# Fitting a minibinder to a cold shock domain-containing protein

The starting design is a helical minibinder of 89 residues that lays its first helix across a cold shock domain-containing protein from Pedobacter.

Target sequence: MRTGIILSYNRAARYGFVKDINGQKIRFYNEDPLTFFQRLDVVRFRIAFIGSCLRAVNVIHVIDKHGKTISMRTMIN

Starting design: DSFENYLDELAALLIFLGEKATPKTRKKVAKISKLLGKFSAKIEAKGGKASKSDKATFIKIADSMIKVAKEMGDKDLVKALKKLKKRVQ

The two are predicted to dock like this:
Amino acid sequence: MRTGIILSYNRAARYGFVKDINGQKIRFYNEDPLTFFQRLDVVRFRIAFIGSCLRAVNVIHVIDKHGKTISMRTMIN
Amino acid sequence: DSFENYLDELAALLIFLGEKATPKTRKKVAKISKLLGKFSAKIEAKGGKASKSDKATFIKIADSMIKVAKEMGDKDLVKALKKLKKRVQ
């Protein structure tokens, strides 16, 4: 799996973009109706080829030992 | 926290560093990205376990990132990288 940061997320459409360490901006769809993403959330994901398009799949939050999500918002403070 | 979480944090800081990269620093960031990608794959293949040598490699990558962050004048990134280095040791 790869590590990424959420660049944007549309709650209504459940689509967004993630960026990886190579600087690639990759579209994803939120597969879990109980999860919401925010800009700068740290995530793990896999790459998939859907149709002829590159997509991020299995996008999940990185969780610390206390069960809390990790984000750039807290890492830079 | 796990060593895999530390790798995720280091990767996130690298992504942020890359977004701020100038033409002068862009190639340096790309080289660090290749190193971190290969290192992360190695750790994943080992089930997320890190030897003393692996922790040293993590620190070398973090130090390379600190040098680039300093060249860019980004004091907040330098502080975040230094804090992460301490937590790994």

Along helix 1, binder Asp8 and Glu19 form salt bridges with target Arg44 and Lys19, while binder Ala12, Ile15 and Phe16 cover largely nonpolar surface. Helices 2 and 4 add flanking contacts. Below, residues belong to the binder unless marked as the target's.

Every structure and binding outcome here is a computer prediction, not a measurement.

## Helix 1 and its flanks

Problem: What do Asp1Glu, Ala12Thr and Glu19Gln do together?

Solution: The mutant is predicted to bind far more weakly, so the start remains the working design. Threonine may crowd target Ile5 and Val42, and glutamine cannot keep the salt bridge, but no reliable pose emerges to separate these effects.

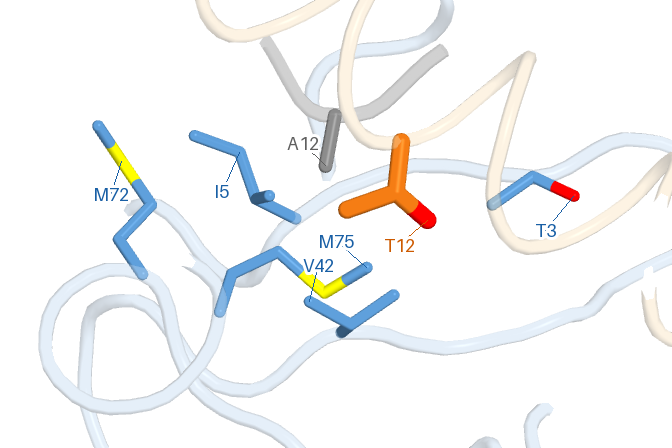
Ala12Thr near target Ile5, Val42 and Met75, with the old side chain gray, the new orange and target residues blue. The close-ups each come from a single predicted structure, whose polar contacts are dashed; a bond that most other predictions lack is treated as absent in the text.

Problem: How does Glu9Asn fare?

Solution: It is a much poorer predicted binder. Glu9 lies against target Ile70 and Met75, whereas the shorter asparagine reaches only the methionine, suggesting that length matters. Leu14 also loses target Ile21.

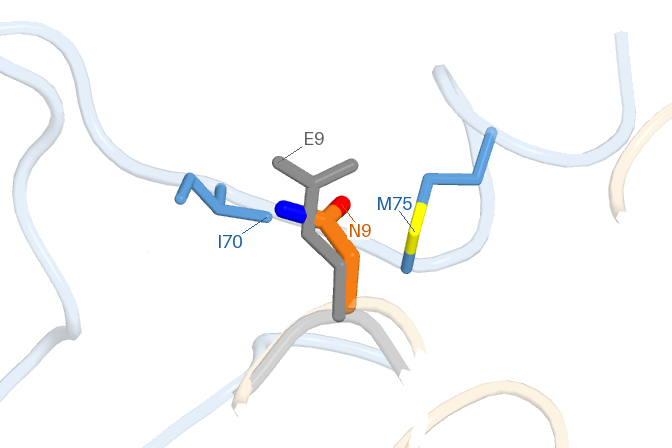
Glu9Asn beside target Ile70 and Met75.

Problem: What follows from Ala11Thr, Phe16Tyr and Asp76Gly?

Solution: This mutant is predicted to bind more tightly and becomes the working design. Thr11 adds target Ile21, and Tyr16 adds target Leu40, each keeping its earlier partners. Leu36 also gains target Ile21. Wider coverage may outweigh the contacts lost at positions 12, 44 and 76, though no single mutation can be credited.

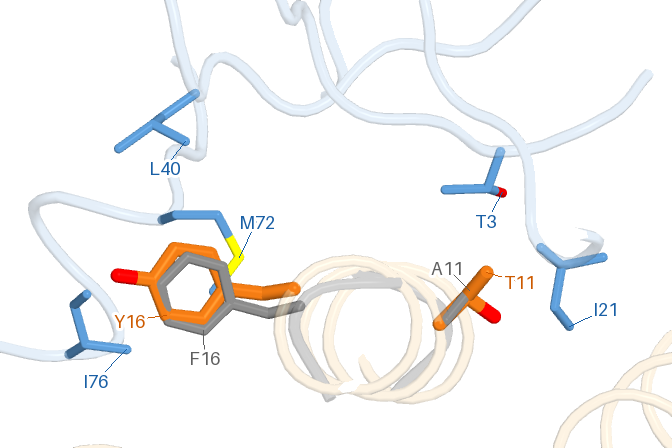
Phe16Tyr and Ala11Thr among target Thr3, Ile21, Leu40, Met72 and Ile76.

Problem: What about Leu13Met, Tyr16Phe and Ser33Arg?

Solution: Predicted binding is about the same, and the mutations are not kept. Positions 13 and 16 retain their nonpolar partners, so the tyrosine hydroxyl appears dispensable. Arg33, like serine, hydrogen-bonds to the backbone of target Ile21.

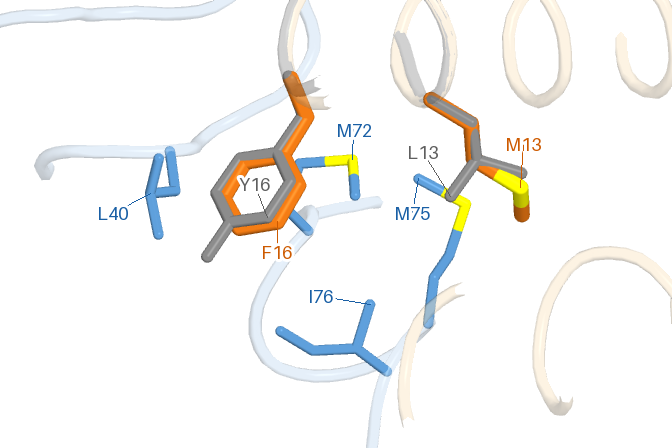
Tyr16Phe and Leu13Met with target Leu40, Met72, Met75 and Ile76.

Problem: How do Asn5Trp, Asp8His and Glu44Arg compare with the working design?

Solution: A far weaker binder is expected. Trp5 spreads over target Val62 to Asp64 but gives up asparagine's backbone hydrogen bond, and His8 loses the salt bridge to target Arg44. Asp1 loses a hydrogen bond too, while position 44 stays peripheral. Bulk at this end may disturb how the helix sits.

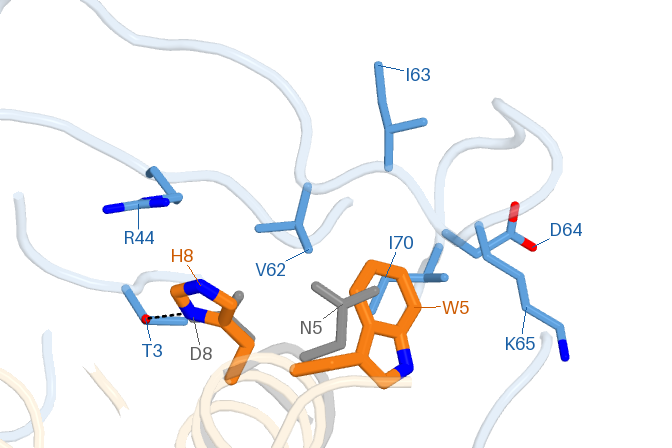
Asp8His and Asn5Trp near target Thr3, Arg44, Val62 and Ile63.

## The middle of helix 1

Problem: What happens with Ile15Arg, Tyr16Ala and Leu36Met?

Solution: Predicted binding weakens sharply, with no dependable placement on the target. Ile15 normally nestles among target Gly4, Ile5 and Lys19 to Ile21. Burying a charge there could be costly, as could removing the neighbouring aromatic ring.

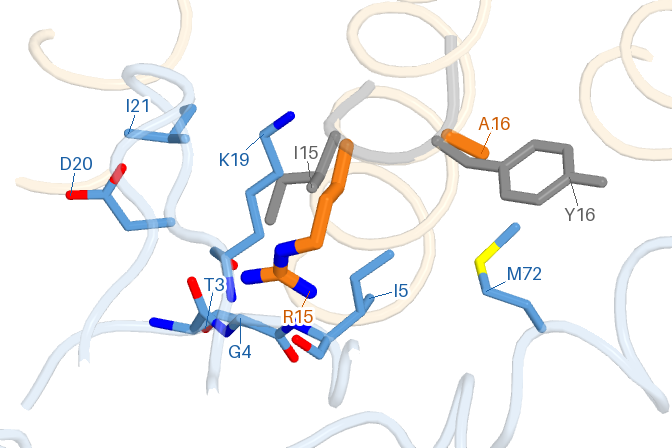
Ile15Arg and Tyr16Ala, overlaid on the earlier pose, near target Ile5, Lys19, Ile21 and Met72.

Problem: And Ile15Tyr with Leu77Phe?

Solution: The pair makes a much poorer predicted binder whose pose is uncertain. Tyrosine may be too large for isoleucine's niche, although Leu77, which meets target Ile76 from helix 4, changes as well.

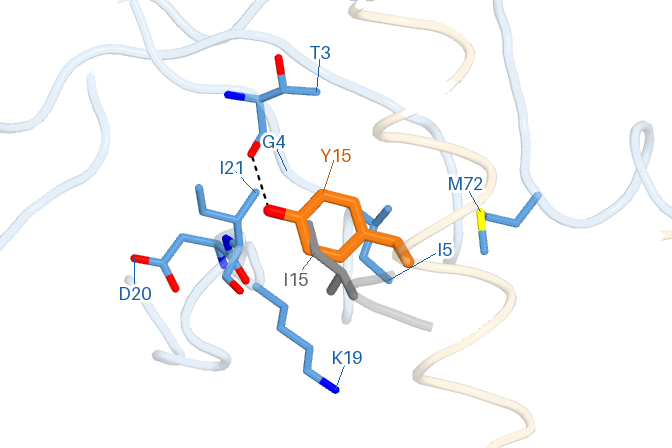
Ile15Tyr among target Gly4, Ile5, Lys19 and Ile21.

Problem: What is the effect of Ala12Leu, Leu14Asn and Glu19Gln?

Solution: The mutant is expected to bind far more weakly and cannot be placed reliably. Crowding at target Val42, a polar group beside target Ile21 and the loss of charge opposite target Lys19 are all plausible causes.

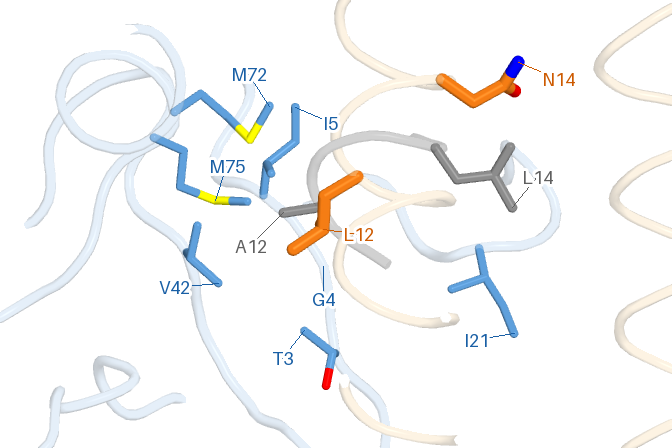
Ala12Leu and Leu14Asn near target Ile5, Ile21 and Val42.

## The start of helix 1

Problem: Where do Asn5Gln and Glu9Thr lead?

Solution: They give a poorer predicted binder. Gln5 trades the hydrogen bond to target Ile63 for contact with target Asp64 and Ile70. Thr9, like asparagine earlier, misses that last residue, again suggesting too short a side chain.

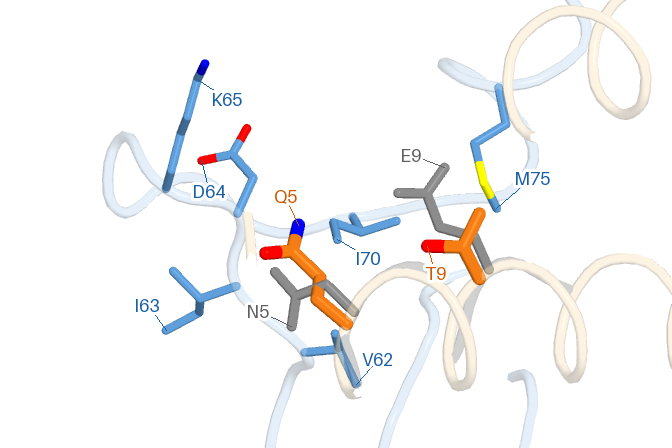
Asn5Gln and Glu9Thr with target Ile63, Asp64, Ile70 and Met75.

Problem: What if Glu4Tyr accompanies Ala12Leu?

Solution: Much weaker binding is predicted, without a settled pose. Glu4 only grazes target Arg44, so suspicion falls on leucine, which may not fit where alanine meets target Val42.

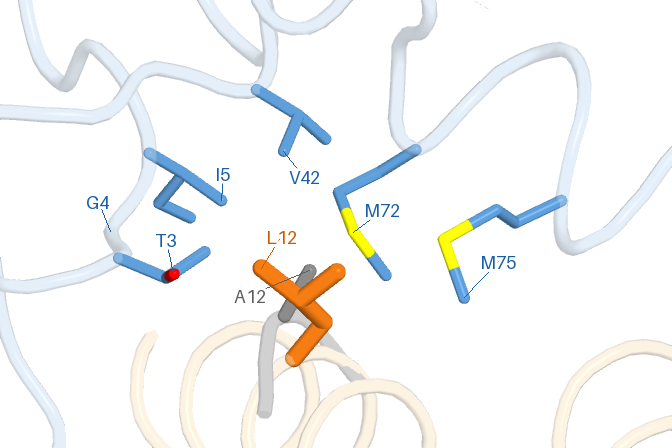
Ala12Leu facing target Ile5, Val42 and Met75.

## Around target Lys19 and Ile21

Problem: What does Glu19Tyr do alone?

Solution: It is predicted to bind more weakly. Tyrosine reaches target Leu7 and hydrogen-bonds to target Arg39, but the salt bridge disappears, as does Ser33's hydrogen bond to target Ile21. The rigid ring may nudge the binder out of position.

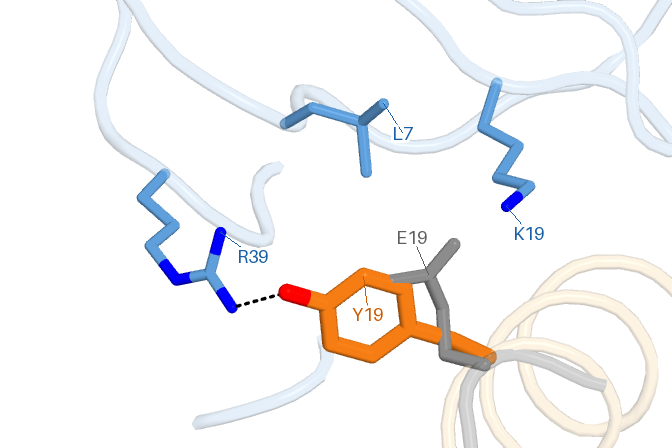
Glu19Tyr beside target Leu7, Lys19 and Arg39.

Problem: How does Leu36Phe, in helix 2, turn out?

Solution: This is expected to be a weaker binder. Leucine rests against target Ile21, whereas the ring hardly reaches it, and Leu14 loses that contact too. Shape seems to matter more here than added nonpolar area.

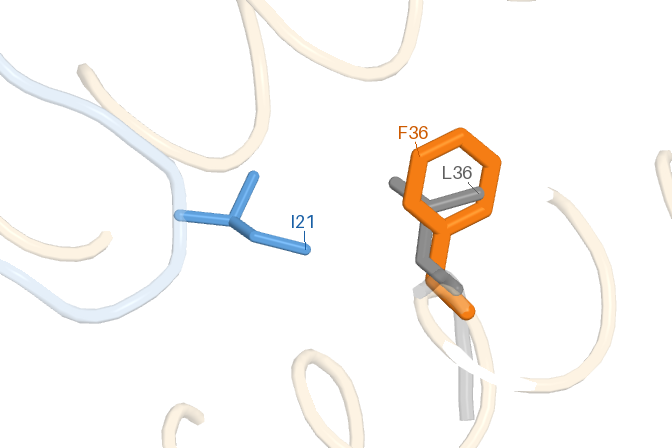
Leu36Phe next to target Ile21.

## Along the binding face of helix 1

Problem: What comes of Asp8Trp with Ala12Lys?

Solution: The result is a far poorer predicted binder with no trustworthy pose. Tryptophan removes the charge that pairs with target Arg44, while lysine probably forces a long, charged chain into the tight space by target Val42.

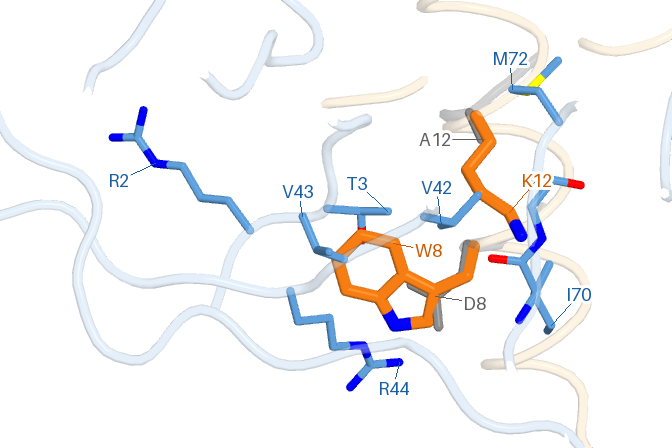
Asp8Trp and Ala12Lys, overlaid on the earlier pose, near target Thr3, Val42 and Arg44.

Problem: How do Asn5Leu and Thr25Gln fare?

Solution: The mutant is expected to be a stronger binder, and both mutations join the working design. Leu5 exchanges the backbone hydrogen bond to target Ile63 for packing against target Asp64. Position 25 makes no lasting target contact before or after, so leucine is the likelier cause, though it is not tested alone.

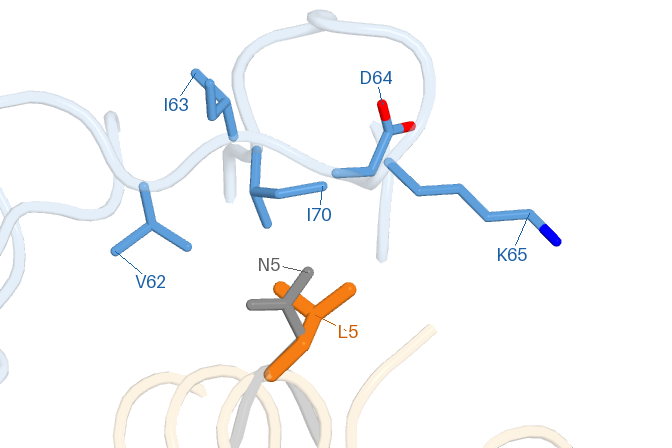
Asn5Leu near target Ile63, Asp64 and Ile70.

Problem: What about Asp8Ile?

Solution: Predicted binding is essentially unchanged, and Asp8 stays. Isoleucine loses the salt bridge and the hydrogen bond to target Thr3 but leans on target Arg44 and Val62. Packing apparently can stand in for those polar bonds.

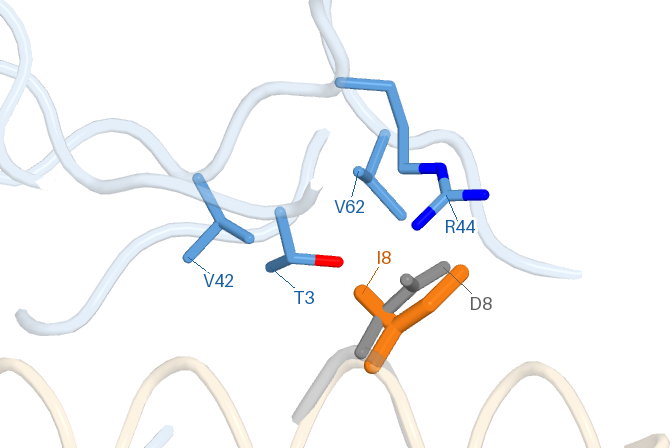
Asp8Ile with target Thr3, Arg44 and Val62.

Problem: What happens with Glu19Met?

Solution: It is a better predicted binder and becomes the working design. Methionine gives up the salt bridge, still lies along target Lys19 and adds target Leu7. Unlike tyrosine, it preserves Ser33's hydrogen bond, perhaps because a flexible chain adapts to the surface.

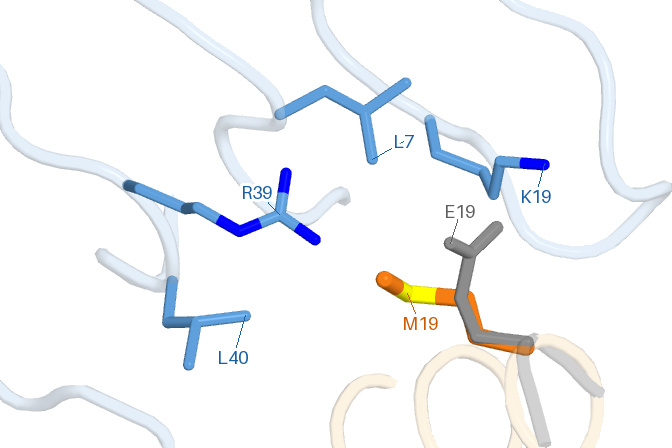
Glu19Met beside target Leu7, Lys19 and Arg39.

Problem: How does Ala12Trp compare?

Solution: It is predicted to bind far more weakly. The ring touches a broad patch, including target Val62, Ile70 and Met72, but leaves target Ile5. Meanwhile Leu5 loses target Asp64 and Asp8 loses target Thr3, as though tryptophan props the helix away.

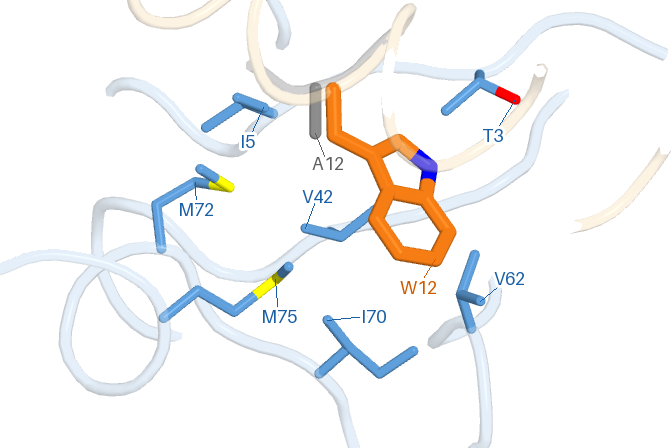
Ala12Trp among target Ile5, Val42, Val62, Ile70 and Met72.

Problem: What do Asp8Trp, Met19Tyr and Leu36Tyr yield?

Solution: A weaker binder is expected. Trp8 lacks aspartate's polar bonds, and Tyr19 swaps packing on target Leu7 and Lys19 for a hydrogen bond to target Arg39. Tyr36 still meets target Ile21, but Ser33 lets go of it, echoing the earlier Tyr19 mutant.

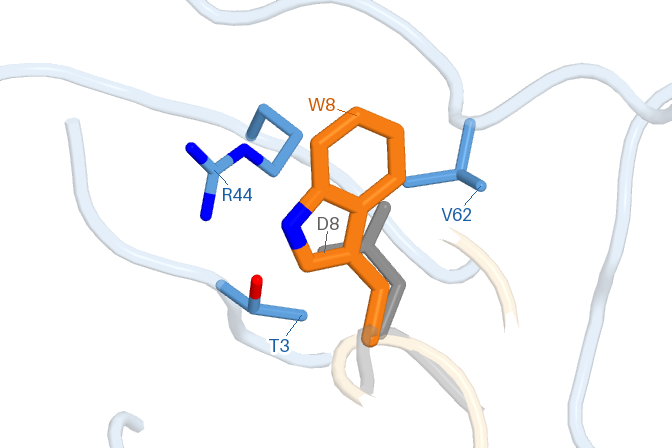
Asp8Trp with target Thr3, Arg44 and Val62.

## The whole interface

The best design carries Asn5Leu, Ala11Thr, Phe16Tyr, Glu19Met, Thr25Gln and Asp76Gly, and is predicted to bind far more tightly than the start.

Final design: DSFELYLDELTALLIYLGMKATPKQRKKVAKISKLLGKFSAKIEAKGGKASKSDKATFIKIADSMIKVAKEMGDKGLVKALKKLKKRVQ

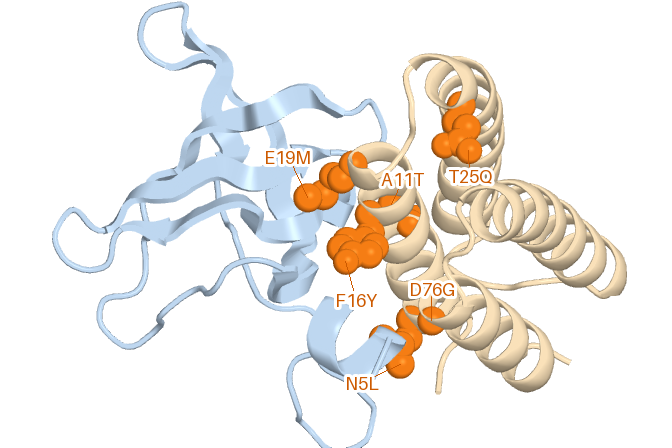
The final complex, with the target pale blue, the binder pale orange and side chains that differ from the start as orange spheres.

The predictions favor a closely seated first helix, with small Ala12 against target Ile5 and Val42, aliphatic Ile15 beside it, and an aromatic ring at 16 against target Met72 and Ile76. They prefer glutamate's reach at 9, flexible, nonpolar methionine at 19, and Leu36 joining Thr11, Leu14 and Ser33 around target Ile21. Position 8 accepts aspartate or isoleucine, and leucine appears to suit position 5.

They disfavor larger residues at 12, shorter ones at 9, tyrosine at 19 and phenylalanine at 36. Charge or a ring at 15 also looks risky, though that evidence comes only from combined mutations.